Shaping a nanobody against a Flavobacteriales dioxygenase

The starting design is a 116-residue nanobody modelled against strands and loops of an Fe2OG dioxygenase domain-containing protein from a Flavobacteriales bacterium. None of these binders has been made or assayed, so all structures and binding effects are predictions.

Target sequence: MINPIFEKIAEQILSQSIAIKDDVLDSCVLDALAQEALTEYSQGEFKDAKIGKGIAMQRISEVRGDKVFWLNKVDASARLKTYWNWVEGLQDYLSEYFRIYLERTELHFAVYPIGAFYSPHVDQFRDQGNRVFSLILYLNKDWKPADGGQLRVYNDDGTFYDIQPIHGRVVCFRSDQILHKVLEANKPRISLTGWMRRDAFTL

Starting nanobody: EVKLVESGGGLVQPGGSLRLSCAASGSTISFIILGWYRQTPGKQRDLVADIDPGGSADYGDSVKGRFTISRDNTKNTVYLQMNSLKPEDTAVYYCYGISTSRREYWGQGTQVTVSS

The predicted pose of the binder on its target:
Amino acid sequence: MINPIFEKIAEQILSQSIAIKDDVLDSCVLDALAQEALTEYSQGEFKDAKIGKGIAMQRISEVRGDKVFWLNKVDASARLKTYWNWVEGLQDYLSEYFRIYLERTELHFAVYPIGAFYSPHVDQFRDQGNRVFSLILYLNKDWKPADGGQLRVYNDDGTFYDIQPIHGRVVCFRSDQILHKVLEANKPRISLTGWMRRDAFTL
Amino acid sequence: EVKLVESGGGLVQPGGSLRLSCAASGSTISFIILGWYRQTPGKQRDLVADIDPGGSADYGDSVKGRFTISRDNTKNTVYLQMNSLKPEDTAVYYCYGISTSRREYWGQGTQVTVSS
């Protein structure tokens, strides 16, 4: 069974390691997810995202200013479960398409407060990586280019392009191949971010 | 092999200025990201500043407004202008780069000491 959206995502990842898809979810679901994130944020439930240890090597040099709220599928709202099921469907499709074992998906809400950024990085160290695909759903109603907060993606030839974090946009990419940063924004920048992983949970 | 080579470190009085430079030897590697980290004994390396090919820069909180990073893309060289130096800026400063092949490169470090 071919899902046309999943197939297009897989084809883009195959050719350029990154896929961008709009209009993946109903606007009613998107608005509900954005409201869930804002509610948890306003209640102080977000934590500072983990920062690497700052050592010279690839795996610990990242600097990030977002705050995160990790999600658990068992306790998730019906609308969050709708998205989680969609992600798991994509995970199954990508696993088969690329012939890569994917064990689980982990998801969190992320908020970048005004002025926060994420320094240039790749999401996963290549040699021992358990995060295979990175996935972002943006939840920013009425976002304008002047608001900032772009995802800057660096090409192999040293050029770059910016992806606006507009409401309902999905970005999915190979976690070990896409060098990227998050630019500062004039408004809080909201996303539902996660990874498709090859390992069992190992805290 | 390719090495990142720092220069310009040294001893300076509080309130003074230094300019660090870093260049790649070996010349065939292109860098997307160039930058600076610093480390004091017993602590982790902290971001000082980084800069991309378009000139977009990030700064550590403790150096914003005092330090300025710049790059010369034609020479594969990155600079750090450090003004209004404080004793807390005393550290080994490491040049840092991410190449177009997504490999990280580190310099050997240069000592900056801010003391009267």
């Amino acid at each position: 069974m071919i899902n046309p959206i999943f197939e297009k995502i897989a084809e883009q990842i195959l050719s350029q390691s990154i896929a961008i898809k709009d209009d993946v979810l109903d606007s009613c679901v998107l608005d509900a997810l954005a409201q869930e994130a804002l509610t948890e944020y306003s209640q102080g439930e977000f934590k500072d995202a983990k920062i690497g240890k700052g050592i010279a090597m690839q795996r610990i040099s990242e600097v990030r200013g977002d705050k995160v709220f990790w999600l658990n599928k068992v306790d998730a709202s019906a609308r969050l479960k709708t998205y989680w099921n969609w992600v798991e469907g994509l995970q199954d499709y990508l696993s088969e398409y690329f012939r890569i074992y994917l064990e689980r998906t982990e998801l969190h809400f992320a908020v970048y407060p005004i002025g926060a950024f994420y320094s240039p990085h790749v999401d996963q160290f290549r040699d021992q990586g358990n995060r295979v695909f990175s996935l972002i759903l943006y939840l920013n109603k009425d976002w304008k280019p002047a608001d900032g907060g772009q995802l800057r993606v660096y090409n192999d030839d040293g050029t770059f392009y910016d992806i606006q974090p507009i409401h309902g946009r999905v970005v999915c990419f190979r976690s070990d191949q896409i060098l990227h940063k998050v630019l500062e924004a004039n408004k809080p920048r909201i996303s539902l971010t996660g990874w498709m992983r090859r390992d069992a949970f190992t805290l | 092999e390719v090495k990142l080579v720092e220069s310009g470190g040294g001893l300076v009085q509080p309130g003074g200025s230094l300019r660090l430079s870093c260049a790649a030897s070996g010349s065939t590697i292109s860098f997307i990201i160039l930058g600076w980290y610093r480390q004091t004994p017993g602590k982790q390396r902290d971001l000082v500043a980084d800069i991309d090919p378009g000139g977009s820069a990030d700064y550590g909180d403790s150096v914003k407004g005092r330090f300025t990073i710049s790059r010369d893309n034609t020479k594969n060289t990155v600079y750090l202008q450090m003004n209004s130096l404080k004793p807390e800026d005393t550290a080994v400063y490491y040049c840092y780069g991410i190449s177009t092949s997504r490999r990280e490169y580190w310099g050997q470090g240069t000592q900056v000491t801010v003391s009267s």

Numbering runs sequentially along each chain, without an antibody scheme. In the binder's CDR2 loop, Asp52 forms a salt bridge with target Arg152 and a hydrogen bond with target Tyr154, while Asp58 meets target Phe117 and Lys181. Binder Ile32 and Ile33 (CDR1) also rest against Tyr154. In CDR3, Ile98 and Arg102 cover target Leu179, and Arg102 pairs with target Asp156.

Each mutant is compared with the parent sequence, the best design so far. All substitutions are in the binder.

Q: What does I33Q+D52V+D58N do?

A: It ranks far lower, and the parent stays. No reliable pose emerges, so the cause is inferred. Val52 cannot reproduce aspartate's bonds to target Arg152 and Tyr154, Asn58 lacks the charge that pairs with target Lys181, and Gln33 puts a polar group where isoleucine covers target Pro120 and Tyr154.

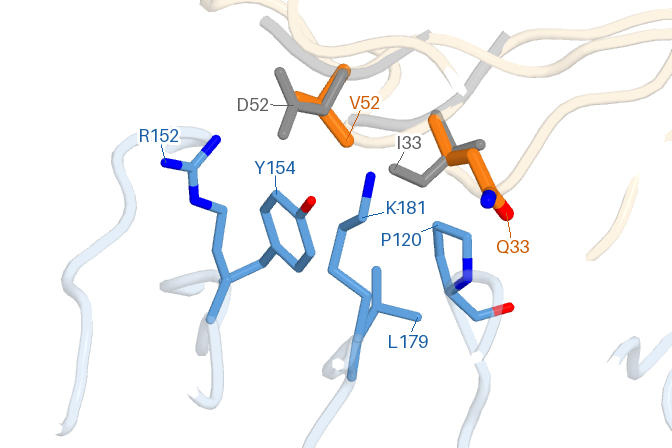
D52V and I33Q are overlaid on the parent pose near target Pro120, Arg152 and Tyr154, with old side chains gray, new ones orange and target residues blue. Dashes in these pictures mark polar contacts in a single prediction; the discussion ignores those that don't recur across predictions.

Q: How does Y59I+S101D fare?

A: It ranks about the same and is not adopted. Binder Tyr59 only grazes target Phe117, and Ile59, Ser101 and Asp101 have no lasting partner, which may explain the indifference. New framework contacts with target Ile60 and Ser61 bring no evident gain.

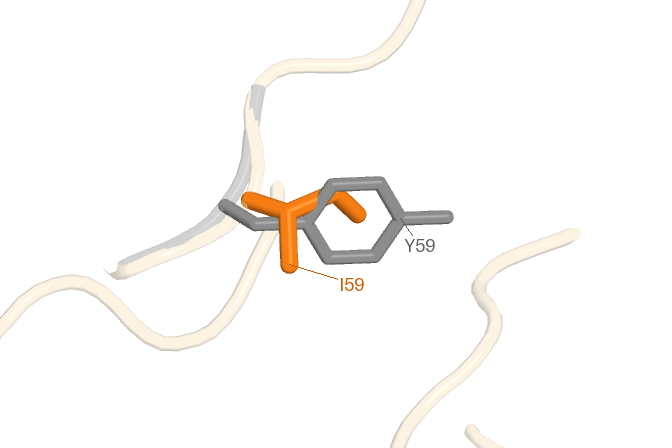
Y59I is shown, with no target residue near enough to draw.

Q: What follows from I32F+D52I+D58N?

A: This mutant is predicted to weaken binding greatly and is dropped. Its placement is uncertain. Binder Ile32, which lies against target Tyr154 and Leu179, becomes bulkier, and both CDR2 salt bridges lose their acids. Nonpolar Ile52 seems a poor partner for target Arg152, although its effect is not isolated.

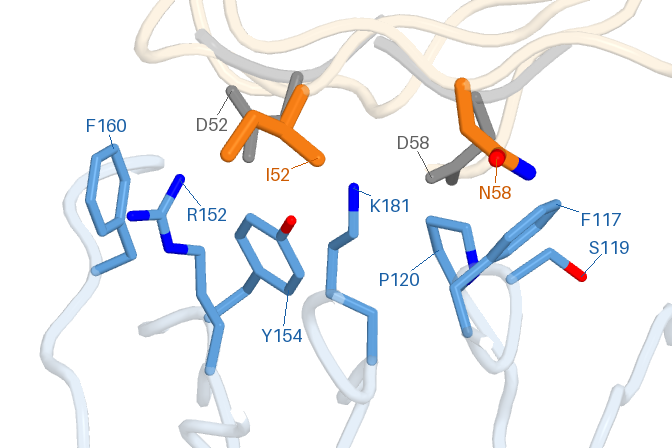
D52I and D58N are overlaid on the parent pose near target Phe117, Arg152, Tyr154 and Lys181.

Q: Where does I33M+I98L rank?

A: It ranks higher and becomes the parent sequence. The pose shifts: binder Met33 keeps target Pro120 but leaves Tyr154, and Leu98 trades target Leu179 for Ile60. Binder Lys64 gains a salt bridge to target Glu184, and binder Glu104 reaches target Ile60 and Ser61, while some other Tyr154 contacts lapse. Removing two branches near the backbone while staying hydrophobic may let the loops settle differently.

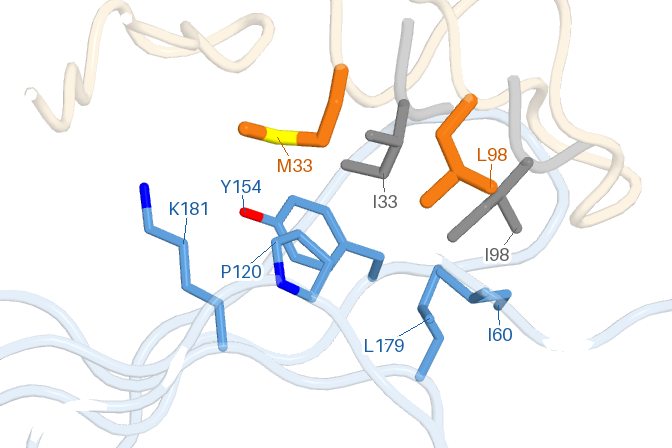
I33M and I98L appear with target Ile60, Pro120, Tyr154 and Leu179.

Q: What is the effect of I32P+D52S+P53L?

A: It is predicted to diminish binding sharply, so the parent stands. With no dependable pose, the reasons are tentative. Ser52 is too short and neutral to replace the salt bridge to target Arg152, and Pro32 may distort CDR1 where it meets target Tyr154. The replaced Pro53 makes only glancing contacts.

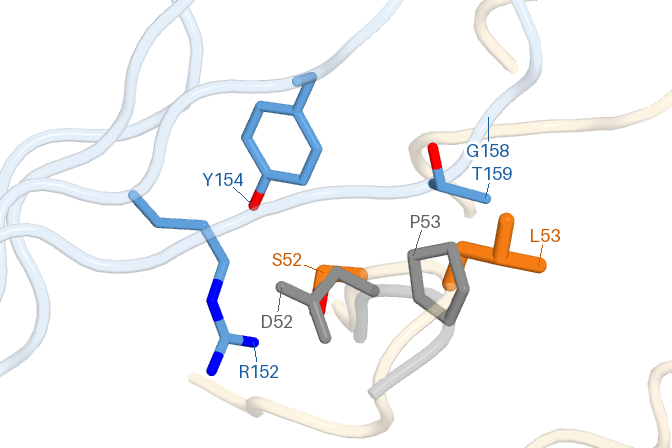
D52S and P53L are superposed on the parent pose beside target Arg152, Tyr154 and Gly158.

Q: How does D50E+G54R+R102K compare?

A: It ranks far lower and is discarded, with no clear binding geometry. Binder Gly54 sits near target Arg152, so arginine there could bring crowding and charge repulsion. Lys102 might also alter arginine's contacts with target Gln177 and Leu179, whereas binder Asp50 has no stable contact to lose.

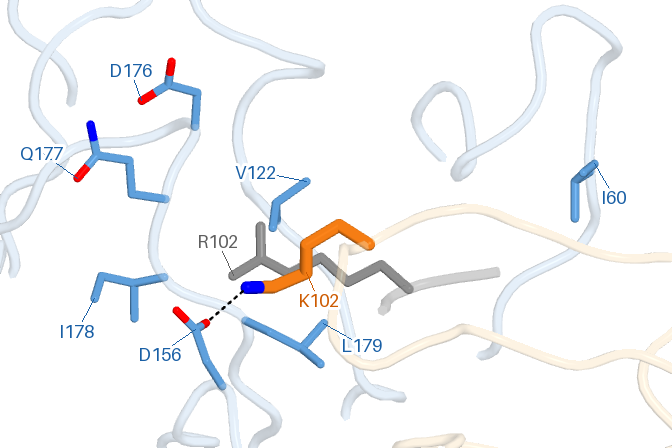
R102K appears with target Asp156, Gln177 and Leu179.

Q: What happens with M33W+D58L+T100R?

A: The set is predicted to weaken binding greatly and is not kept. The model cannot place it reliably. Tryptophan may be too large for methionine's spot on target Pro120, and Leu58 cannot pair with target Lys181. Arg100 might suit nearby target Asp156 and Asp157, but any benefit is hidden.

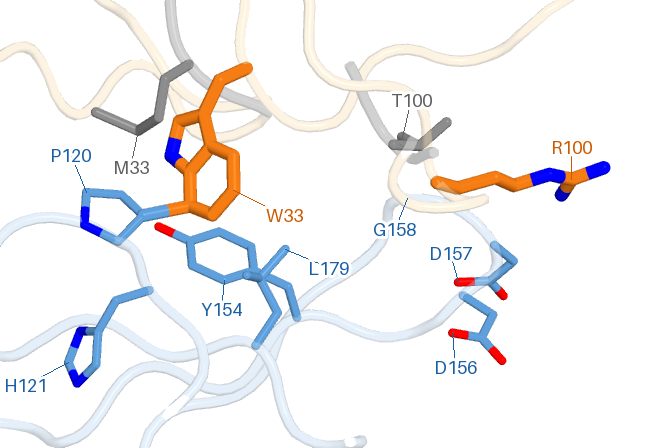
M33W and T100R are shown with target Pro120, Tyr154, Asp156 and Asp157.

Q: How does I32K+D52W+R102L turn out?

A: It ranks far lower, leaving the parent in place. No convincing pose is found. Lys32 brings charge to a hydrophobic contact with target Tyr154, while Trp52 and Leu102 lack the charged groups that bond to target Arg152 and the Gln177 backbone. Any of these could contribute.

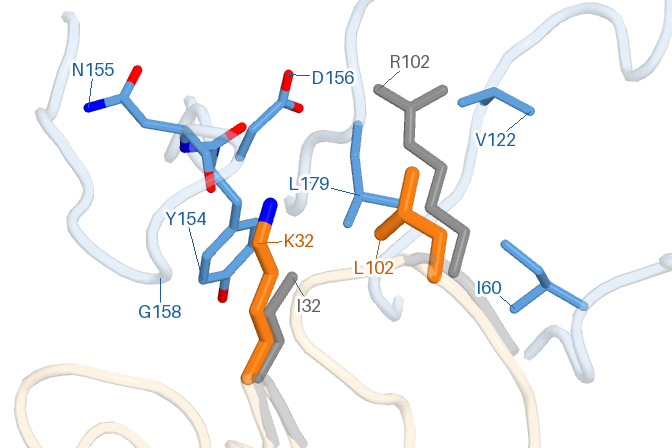
R102L and I32K are overlaid on the parent pose near target Val122, Tyr154 and Leu179.

Q: What does D58N+L98D+T100V do?

A: It is predicted to diminish binding and is set aside. Asn58 keeps target Phe117 but loses the Lys181 salt bridge. Asp98 exchanges packing against target Ile60 for a salt bridge with Arg59, and Val100 remains peripheral. Despite gains elsewhere, binder Leu47 and Lys64 lose contacts. The new ion pair may not repay the cost of stripping water from an aspartate.

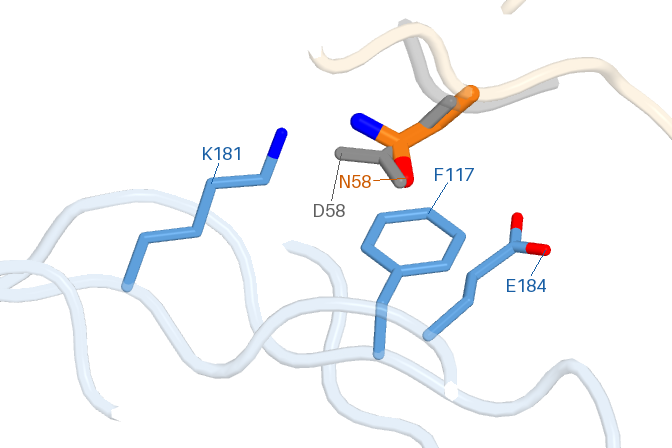
D58N is shown with target Phe117, Lys181 and Glu184.

Q: Where does I32F+P53I+D58N rank?

A: Higher, and it becomes the parent sequence. In a shifted pose, Ile53 rests on target Gly158, which proline only brushes. Binder Phe31 joins it over target Asp157 and Gly158, and binder Met33 reaches target Tyr154. Covering the exposed backbone at this glycine plausibly outweighs the losses: Phe32 has no lasting contact, Asn58 gives up its salt bridge, and binder Leu98 and Glu104 leave target Ile60.

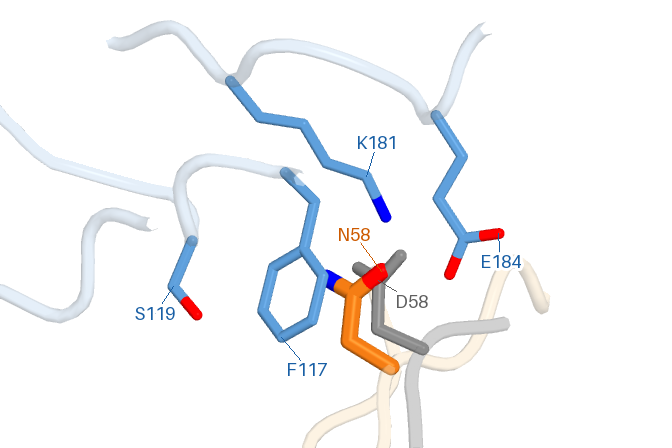
D58N appears with target Phe117, Ser119, Lys181 and Glu184.

Q: What follows from I53N+Y96T+T100N?

A: It is predicted to weaken binding greatly, and the parent stays. Asn53 hydrogen-bonds to the target Gly158 backbone and touches Tyr154, Thr96 reaches target Ile60, and Asn100 keeps threonine's backbone bond to target Asp156 without its packing. Binder Leu98 loses target Phe125 and Leu179. Reduced hydrophobic burial may matter, but the contacts do not fully explain so large a drop.

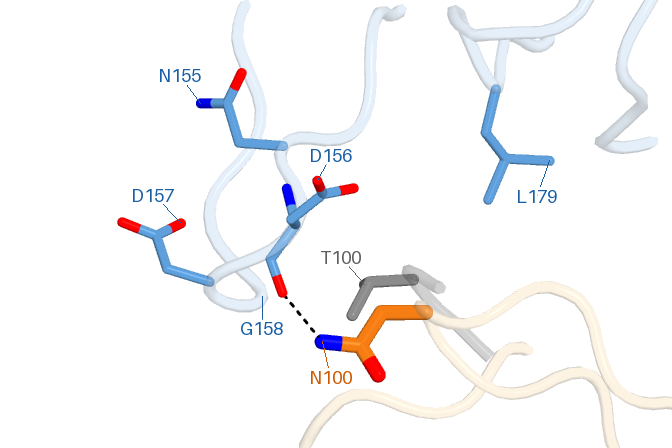
T100N is shown with target Asn155, Asp156 and Asp157.

Q: How does F31Y+D50L+R102K fare?

A: It is predicted to boost binding and is carried forward as the parent. Tyr31 still covers target Asp157 and Gly158, and Lys102 preserves arginine's contacts with target Val122, Asp156 and Gln177. Leu50 loses a hydrogen bond to target Ser119, while binder Tyr37 and Asn58 gain hydrogen bonds to target Ser61 and Lys181, respectively. Removing a charge near target Pro120 may help, but no substitution can be credited alone.

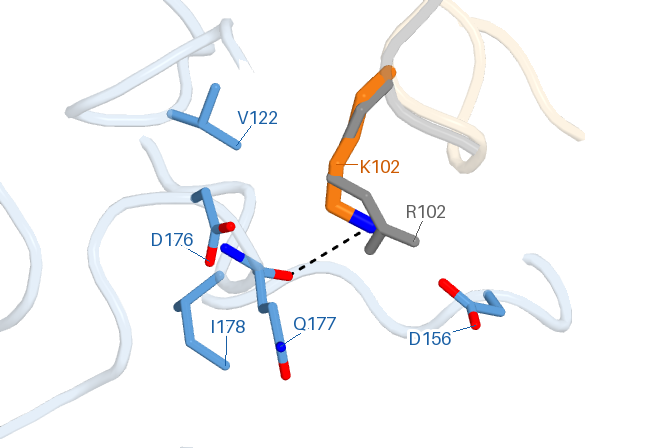
R102K appears with target Val122, Asp156 and Gln177.

Q: What is the effect of Y31F+D52S+L98M?

A: The mutant ranks far lower and is dropped, its pose unresolved. Phe31 restores a residue that already fits, and Met98 stays hydrophobic where leucine meets target Pro120 and Leu179. Suspicion therefore falls on Ser52, which cannot form the salt bridge to target Arg152.

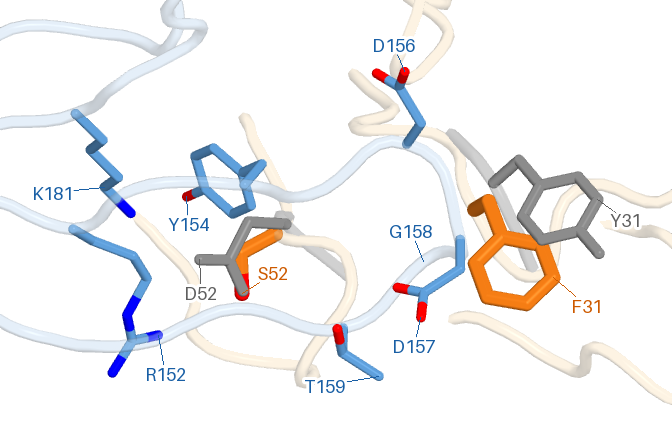
D52S and Y31F are superposed on the parent pose near target Arg152, Tyr154, Asp157 and Gly158.

Q: What happens with D52W+N58D+L98I?

A: It is predicted to diminish binding severely and is not kept. No trustworthy pose results. Asp58 and Ile98 are starting residues, making bulky Trp52 the likeliest cause. However, Asn58 now hydrogen-bonds to target Glu184 as well as Lys181, and that glutamate could repel an aspartate.

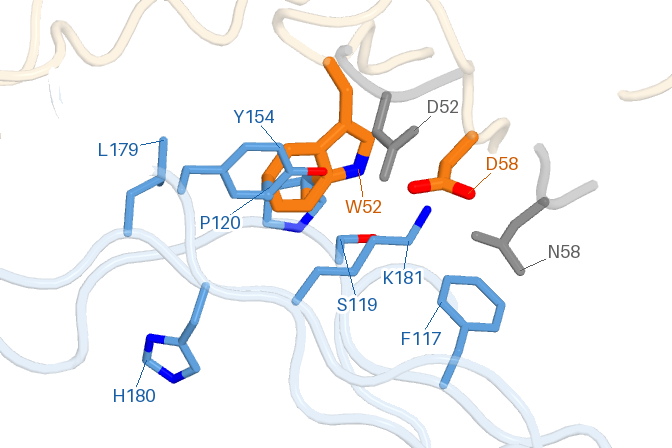
D52W and N58D are shown with target Phe117, Tyr154 and Lys181.

Q: How does S30V+G54L compare?

A: It ranks far lower, so the parent remains. Binder Ser30 and Gly54 only skim target Gly158 and Phe160, respectively, and the mutant cannot be placed with confidence, so contacts explain little. Position 54 may need glycine's small size or backbone freedom, which would also fit the G54R mutant.

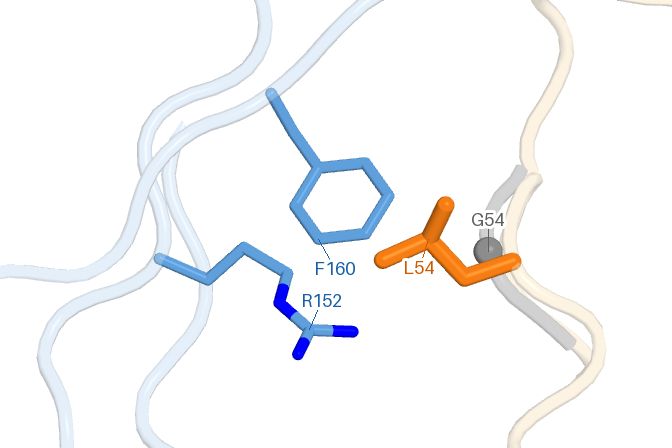
G54L is overlaid on the parent pose beside target Arg152 and Phe160.

Q: What does D52E+S56K+S99R do?

A: It is predicted to weaken binding greatly and is discarded, with no settled pose. Glu52 keeps the charge but may overshoot target Arg152 and Tyr154. Lys56 replaces a hydrogen bond to target Lys181 with possible repulsion, and Arg99 adds bulk near target Leu179.

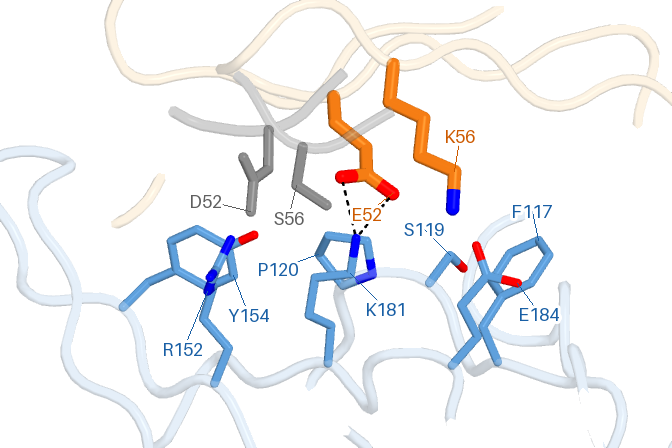
D52E and S56K appear with target Arg152, Tyr154 and Lys181.

The best design overall carries F31Y+I32F+I33M+D50L+P53I+D58N+I98L+R102K. It ranks far higher than the start, and its interface is predicted with confidence.

Final nanobody: EVKLVESGGGLVQPGGSLRLSCAASGSTISYFMLGWYRQTPGKQRDLVALIDIGGSANYGDSVKGRFTISRDNTKNTVYLQMNSLKPEDTAVYYCYGLSTSKREYWGQGTQVTVSS

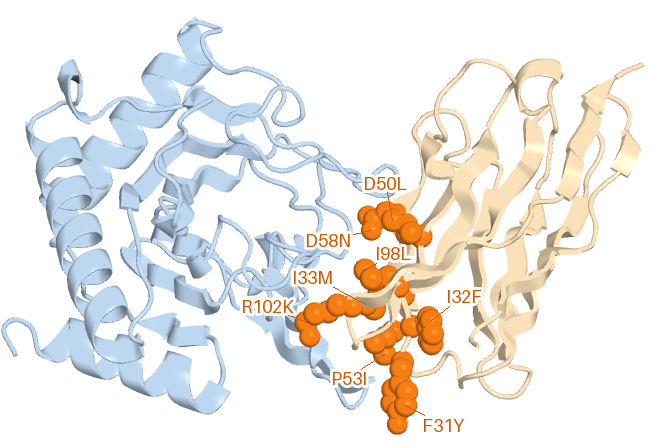
The whole final complex shows the target in pale blue and the binder in pale orange, with side chains that differ from the start as orange spheres.

Against this target, the predictions favor a short acid at binder position 52, paired with target Arg152 and Tyr154. Every mutant replacing Asp52 ranks far lower, although none changes it alone. Nearby, neutral polar Ser56 and Asn58 suit target Lys181, with Asn58 also reaching Phe117 and Glu184.

Around these bonds, the predictions favor medium-sized hydrophobic side chains at binder positions 33 and 98, over target Pro120 and Leu179, and an aromatic ring at 31 with isoleucine at 53, over target Gly158. Binder Thr100 and a long positive side chain at 102 engage target Asp156. Binder Tyr37, Arg45, Leu47, Tyr96, Glu104 and Trp106 extend the interface along the target loop from Arg59 to Val63.

The predictions argue against replacing binder Asp52 or enlarging Gly54. More tentatively, since the substitutions come in groups, they disfavor positive charges facing target Arg152 or Lys181, a polar or very bulky residue at binder position 33, and an acid at 98.